# Antibody side chains against the ribosomal protein uL23, one change at a time

The target is the large ribosomal subunit protein uL23 from the Patescibacteria group, and the binder is an antibody Fv with a heavy and a light chain, each numbered sequentially.

Target sequence: MASLNLKPNNVLLRPRITEKAALGADKSNVYVFEVMPSATKKSISASVHEVYGVRPVKVRVAVMPSKQVFVRGKKGIKSGGKKAYVYLKKGDKIELV

Starting design: VH: DVQLQESGPGLVKPSQSLSLTCSVTGYSISSLYLLNWIRQFPGNKLEWMGYIMTDGAFNYNPSLKNRVSITRDTSKNQFFLKLNSVTAEDTARYYCTRTDGPEEYWGQGTLVTVSA VL: DIVMTQSQKFMSTSVGDRVSITCKASQNIEYYLAWYQQKPGQSPKLLIYSASSRATGVPDRFTGSGSGTDFTLTINNMKSEDLADYFCQQDWSDVETFGAGTKLELK

The two are predicted to dock like this:
């Protein structure tokens, strides 16, 4: 049986493309991502390096609160999820779409 | 210049809640930042308590066992720490700090004593 | 939790000396290590992030080195204003932890 080299899981779900996130990237070289609930600072740092070719100088991870929603008049829960602030050194950047 | 100032009662009785306010003033060019609460015990040990991001997303130190709540009032540029069910072991100097990219800003800290 | 160990609680030194303060992590934290300086009566101040990057305004005489589990803060040409407590802090796990500190004193 062949040996498997496990790749780091890509935990980045999508960049947050908001006016505030775009300003943060321009002014402070900070990028915001929605990430998998299982994501850690380690896996986020590895995923950013694999996907964008840059190494973060700092990663901050936070839980987005879940919220109550209504679908056809019934209560439901929309899961909040997890997001990350990814800080890059001067000269590194990530192009957000 | 960003400035941070902690305020709140300096004395809290055991089993009550500790409530602190961090007031943020001064000019900031960043729209993405997070606000941390960090405490320093007698003997100088530092403990990270948690932080809150610009949109309310948060991360708490699990050692605080859901006793901690960090919230914000964006209209007043204020941030709040609530710590429930305090004991004498929660006696510390409490700091709020702000992370703006590579910059960190620290308040001067406020001493909170938990005593009967 | 990742335990950060600063094995020397106190270090005696003289102005002009080269001083090295060590910090050991209980597991591999790659380069996610910060150093803070705290002068008497003041709040901690960030000196070094990402193991070796100086924060804004930090003099060149402060250098950080190491990776993995063993880290060093070096002060070249020590000055009297450098007398302070120095703390390492890991930013690898989702729970940030600090070393117990090293107090730098005059001989």

Every structure and every effect on binding described here was computed from structural models; none was measured.

1. The first candidate carried two changes to the starting design: S to E at position 31 of the heavy chain, in CDR-H1, and S to L at position 53 of the light chain, in CDR-L2. Together they were predicted to bind more tightly, so both were carried forward into a new reference. Heavy S31 had only brushed the target's K20 and L23. The new E31 kept a light contact with K20, where its negative charge probably suits the lysine. Light S53 had no lasting contact, while L53 lightly met the target's V57. Heavy D100, which was not changed, also gained a hydrogen bond to the target's S28. The two changes were never tested apart, so neither can claim the gain.

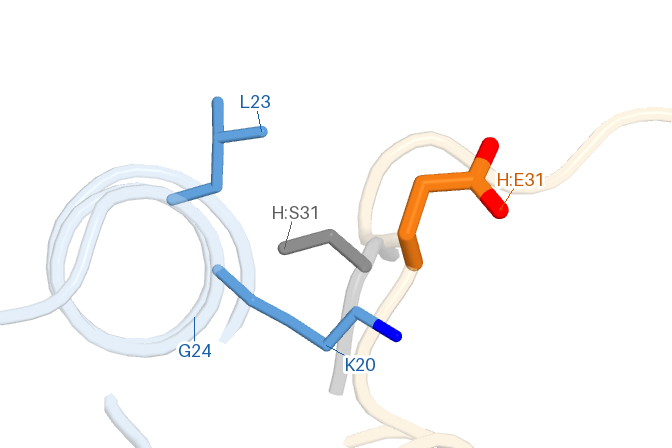
Heavy S31E, with the old side chain in gray, the new one in orange and the target's K20, L23 and G24 in blue. Only one of the repeated predictions is pictured each time, with dashes for its possible hydrogen bonds; the discussion ignores those that don't recur across predictions.

2. The next candidate made one change, P to L at position 102 of the heavy chain, in CDR-H3. The modelled interaction got stronger, and L102 joined the reference. P102 had made only a glancing contact with the target's S28. L102 instead settled against the target's V57, a greasy side chain meeting another greasy side chain. Because this was the only change, the predicted gain belongs to it, and the new hydrophobic contact is the likely reason.

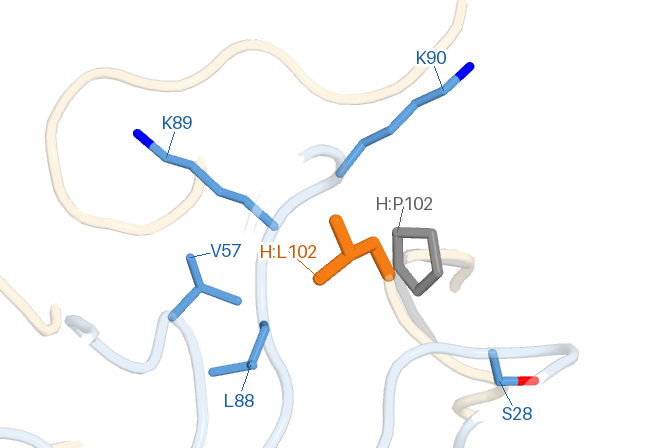
Heavy P102L, shown with the target's S28, V57, L88, K89 and K90.

3. Two heavy-chain changes came next: L to I at position 32, in CDR-H1, and T to L at position 99, in CDR-H3. The predicted binding was essentially unchanged, and the reference stayed as it was. On paper the contacts grew. I32 rested against the target's K20, A21 and Y85, where L32 had leaned on K20 alone, and L99 lay firmly against K58 and Y87, which T99 had only grazed. Elsewhere, though, the backbone of heavy T54 lost its hydrogen bond to K20, and heavy A57 lost its contact with Y85. Gains and losses may have offset each other.

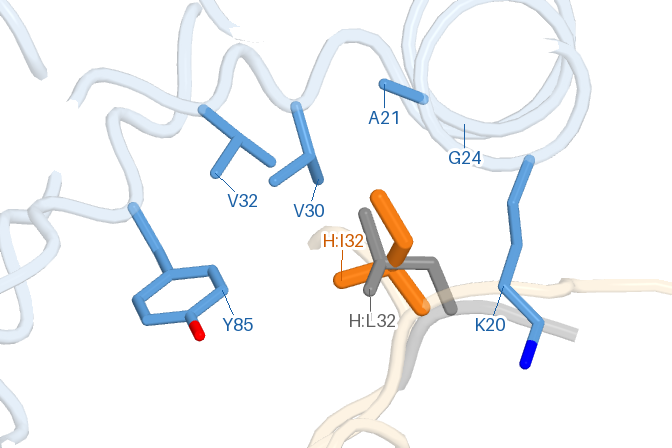
Heavy L32I, shown with the target's K20, A21, G24, V30, V32 and Y85.

4. This candidate altered the light chain twice: Y to F at position 31, in CDR-L1, and D to N at position 91, in CDR-L3. It was predicted to bind more weakly, and neither change was kept. In the reference, the Y31 side chain lay against the target's R55 and hydrogen-bonded to the backbone of P56; F31 kept only slight contact with both. D91 had formed salt bridges with K41 and R60, while N91, which has no charge, made only light contact with K41 and K58. Losing a negative charge beside basic residues is a plausible cause, but the pair was not separated.

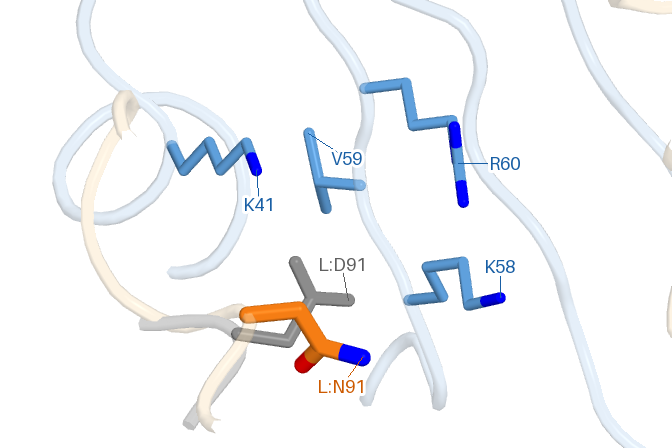
Light D91N, shown with the target's K41, K58, V59 and R60.

5. Here the only change was L to G at position 32 of the heavy chain. It was expected to hurt badly, with a large drop in predicted binding, and the reference was retained. L32 had sat against the target's K20; G32, with no side chain to offer, just reached L23. The effects spread to CDR-H2, where the backbone of T54 lost its hydrogen bond to K20, and D55 lost both its hydrogen bond to Y85 and its packing there. Since I at this position had been tolerated alongside another change, the likely need is for a sizeable hydrophobic side chain.

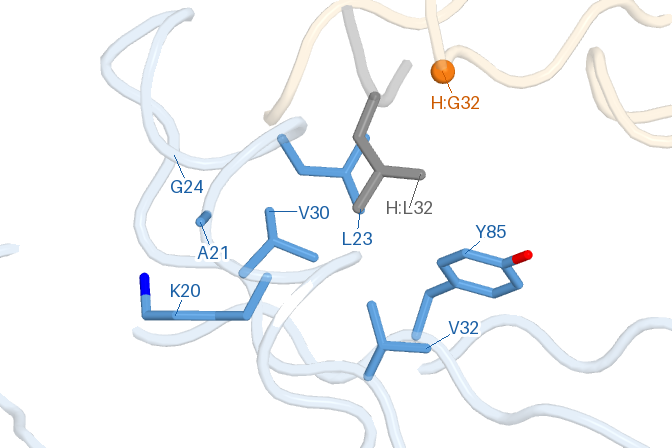
Heavy L32G, shown with the target's K20, A21, L23, G24, V30, V32 and Y85.

6. A to T at position 57 of the heavy chain, in CDR-H2, was the single change in this candidate. The modelled interaction got weaker, and A57 stayed. In the reference, this small residue nestled against the target's A62, M64 and Y85. T57 made a hydrogen bond to Y85 but gave up that packing, and neighboring D55 and F58 lost their packing on Y85 and V63. The new polar contact probably did not repay the lost hydrophobic ones.

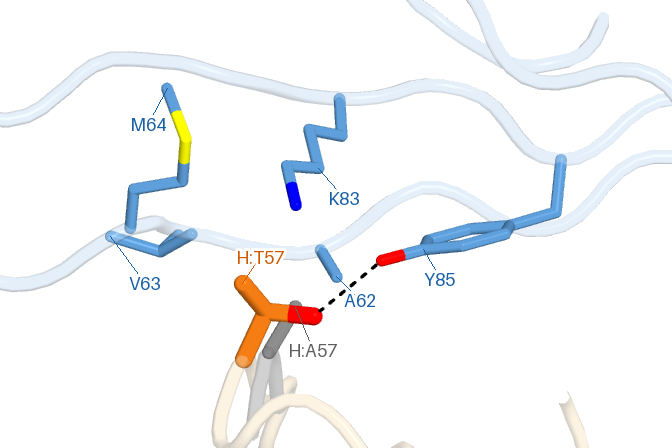
Heavy A57T, shown with the target's A62, V63, M64, K83 and Y85.

7. The following candidate changed F to Y at position 58 of the heavy chain, also in CDR-H2. It made no real difference to predicted binding, and the reference kept F58. The paired backbone hydrogen bonding with the target's V63 survived, as did the side chain's contact with P65, though its packing on V63 was lost. Both residues are aromatic and similar in size, which may be why the swap was tolerated.

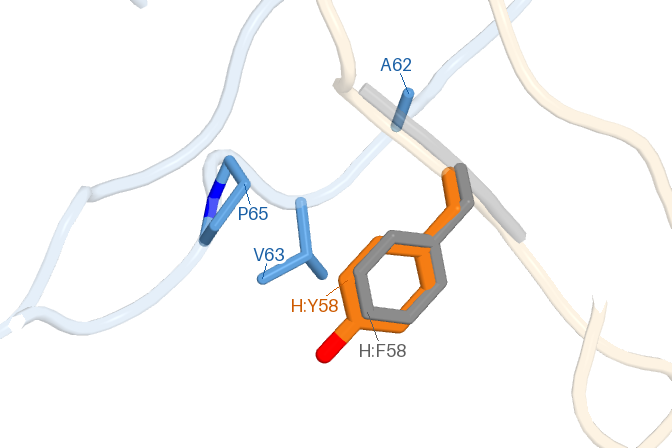
Heavy F58Y, shown with the target's A62, V63 and P65.

8. In the light chain's CDR-L3, E was changed to D at position 96. The candidate came out level with the reference, which was left alone. E96 had formed a salt bridge with the target's R60; D96 formed one with R60 and another with K41. The shorter side chain carries the same negative charge, and that shared feature is the probable reason so little changed.

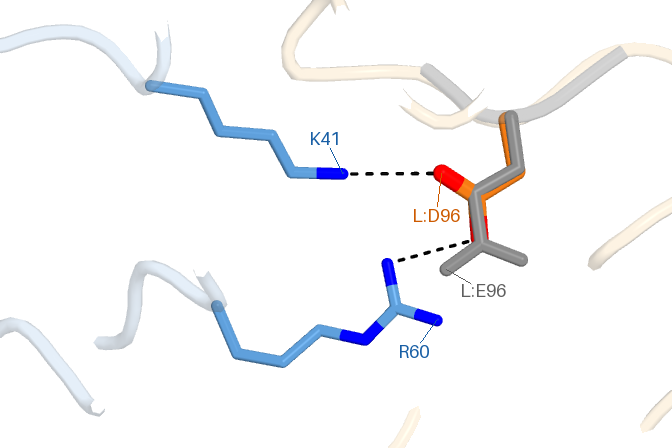
Light E96D, shown with the target's K41 and R60.

9. Two CDR-H2 residues of the heavy chain changed together: Y to V at position 51 and D to Q at position 55. Predicted binding fell sharply, and neither change was adopted. Y51 had packed against the target's R60 and V61, with its side chain hydrogen-bonded to the V61 backbone; V51 held no lasting contact. D55 had paired its charge with K83 and also bonded to Y85. Q55 was left with slight contacts to R16, E19, P65 and K83. The lost charge pairing may well matter, but this candidate cannot say which change did the damage.

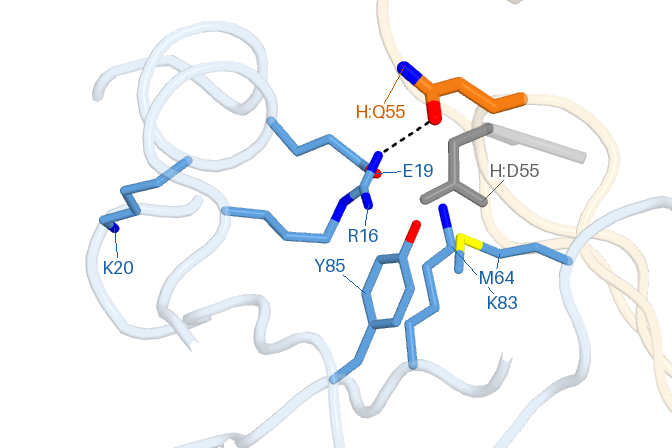
Heavy D55Q, shown with the target's R16, E19, K20, M64, K83 and Y85.

10. N to D at position 59 of the heavy chain, again in CDR-H2, was tried alone. The computed effect was negligible, and the reference was unchanged. The N59 side chain had hydrogen-bonded to the backbone of the target's V61, whereas D59 had only faint contact with V61 and A62. That hydrogen bond therefore seems to contribute little to the predicted binding.

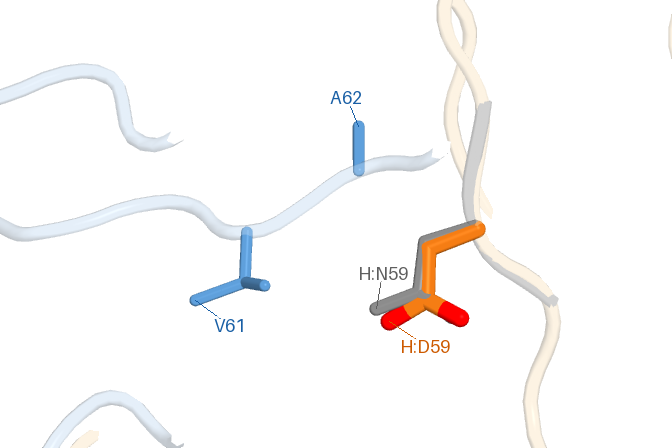
Heavy N59D, shown with the target's V61 and A62.

11. In CDR-H3 of the heavy chain, D was changed to Y at position 100. The prediction barely moved, and D100 remained in the reference. D100 had a hydrogen bond to the target's S28; Y100 rested against the same serine instead. Heavy A57 also lost its contact with Y85. One modest contact with S28 seems to have been exchanged for another.

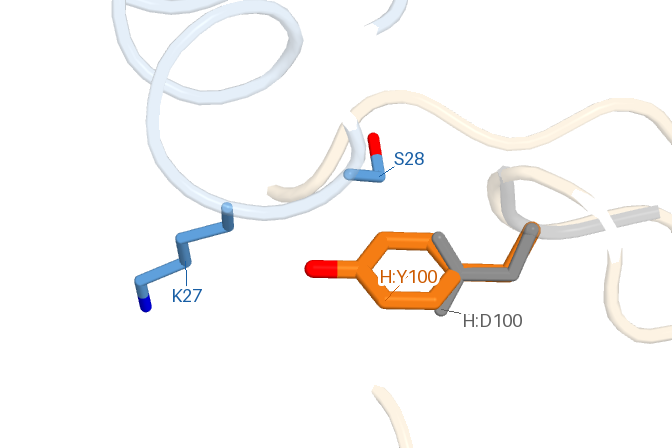
Heavy D100Y, shown with the target's K27 and S28.

12. Position 96 of the light chain was revisited, this time with E to Y. This candidate was predicted to bind more weakly, so E96 stayed. Y96 hydrogen-bonded to the target's K41 and lay against both K41 and R60, yet the salt bridge with R60 was gone. D had kept the negative charge here without a penalty, so the loss of that charge is the likeliest explanation.

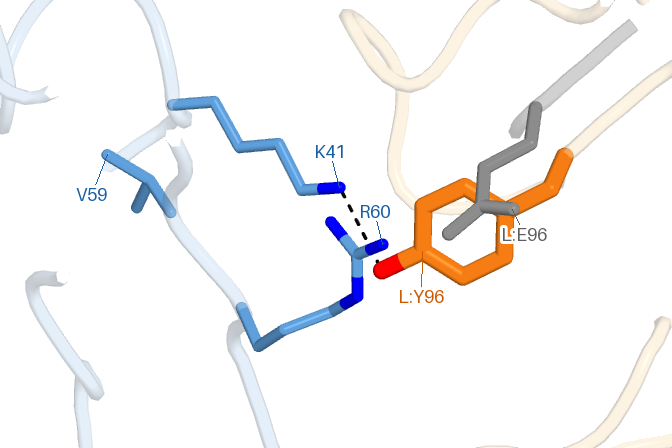
Light E96Y, shown with the target's K41, V59 and R60.

13. This candidate paired E to V at position 104 of the heavy chain, in CDR-H3, with S to R at position 93 of the light chain, in CDR-L3. It was expected to hurt binding, and both changes were dropped. The contacts do not explain why. Neither E104 nor V104 had a lasting contact, the backbone of light residue 93 kept its hydrogen bond to the target's K41, and light D91 even gained a salt bridge with K58. Both changes do make the binder more positive facing a lysine-rich surface, which may have counted against it.

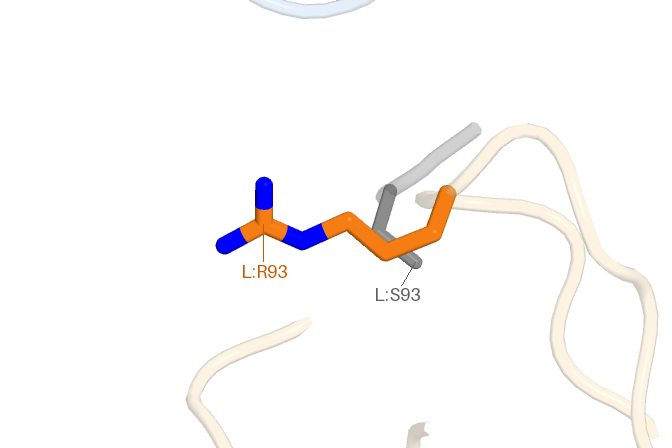
Light S93R, with no target residue close enough to be drawn.

14. Next came Y to I at position 51 of the heavy chain and Y to D at position 31 of the light chain. The pair was predicted to bind about as well as the reference, which stood. I51 still packed on the target's R60 but lost contact with V61, including the hydrogen bond to its backbone. Light D31 gave up the bond to P56 and formed a salt bridge with R55, as did its neighbor E30. The added negative charge near R55 may have offset what was lost at position 51.

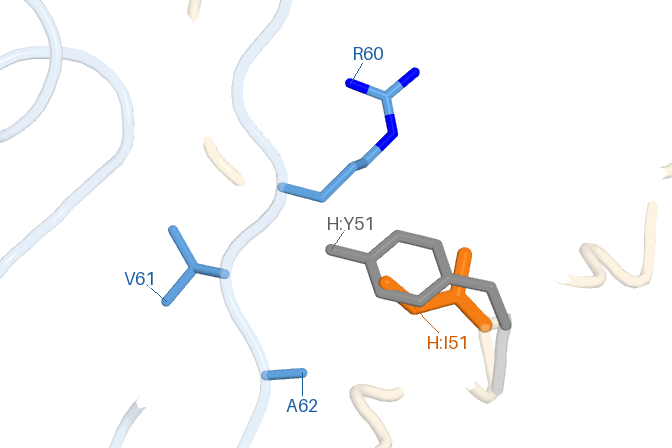
Heavy Y51I, shown with the target's R60, V61 and A62.

15. Two heavy-chain changes were combined: L to G at position 34, in CDR-H1, and A to L at position 57, in CDR-H2. The modelled interaction weakened, and the reference was kept. L34 had packed on the target's R60, which G34 scarcely reached. L57 still met A62 and M64, and added K83, but lost Y85. Meanwhile F58 lost its backbone pairing with V63 and its packing on V63 and P65. The larger side chain at 57 may have disturbed its neighbor, though the two changes cannot be told apart.

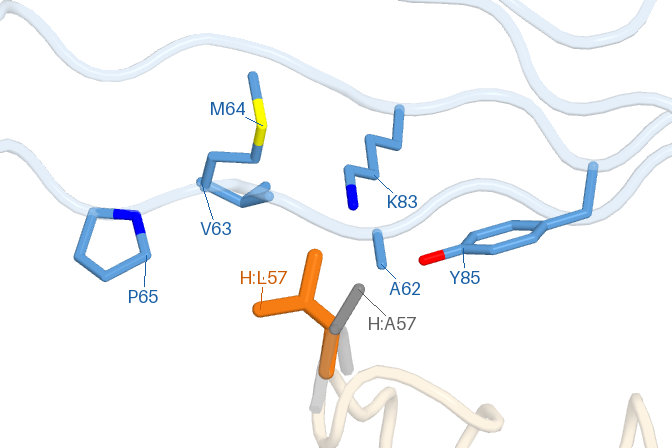
Heavy A57L, shown with the target's A62, V63, M64, P65, K83 and Y85.

The overall best was therefore the reference set by the second candidate: the starting design with heavy S31E, heavy P102L and light S53L. Its predicted binding was far better than the starting design's, and its modelled interface carried moderate confidence.

Final design: VH: DVQLQESGPGLVKPSQSLSLTCSVTGYSISELYLLNWIRQFPGNKLEWMGYIMTDGAFNYNPSLKNRVSITRDTSKNQFFLKLNSVTAEDTARYYCTRTDGLEEYWGQGTLVTVSA VL: DIVMTQSQKFMSTSVGDRVSITCKASQNIEYYLAWYQQKPGQSPKLLIYSASLRATGVPDRFTGSGSGTDFTLTINNMKSEDLADYFCQQDWSDVETFGAGTKLELK

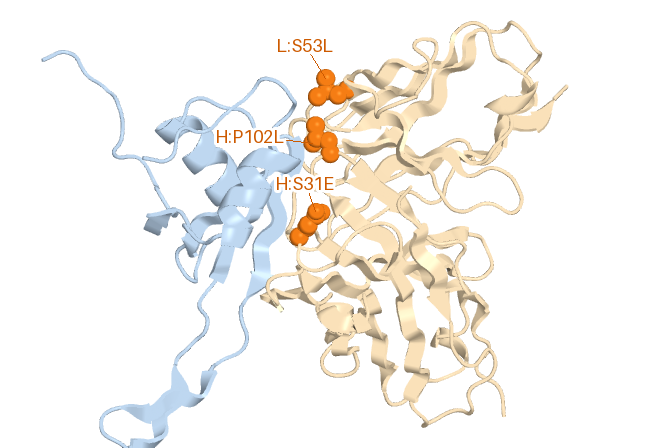
The whole final complex, with the target in pale blue, the binder in pale orange and the side chains that differ from the start as orange spheres.

What does this target want from a binder? The predictions favor a mix of greasy contacts and negative charge. The clearest hydrophobic position is heavy 32, beside the target's K20: L serves well, I was tolerated alongside another change, and G was heavily penalized. At heavy 102, L against V57 was favored over P. Heavy 57 favors a small A near A62, M64 and Y85; T was worse alone, and L was worse in a pair. Heavy 58 accepts either F or Y.

Acids suit the target's basic residues. At light 96, E and D performed alike near K41 and R60, while Y did worse. Heavy D55, facing K83, and light D91, facing K41 and R60, look worth keeping, although their neutral replacements were tested only in pairs. Light 31 is less settled: F appeared in a weaker pair and D in a neutral one.

Some positions leave room to vary. N59 and D100 in the heavy chain were each replaced at little predicted cost. Heavy 51 is uncertain, since I was tolerated in one pair and V appeared in a much weaker one. The predictions advise against removing the side chain at heavy 32, trading away the acid at light 96, or replacing the small A at heavy 57. More tentatively, they also caution against adding positive charge near this lysine-rich surface.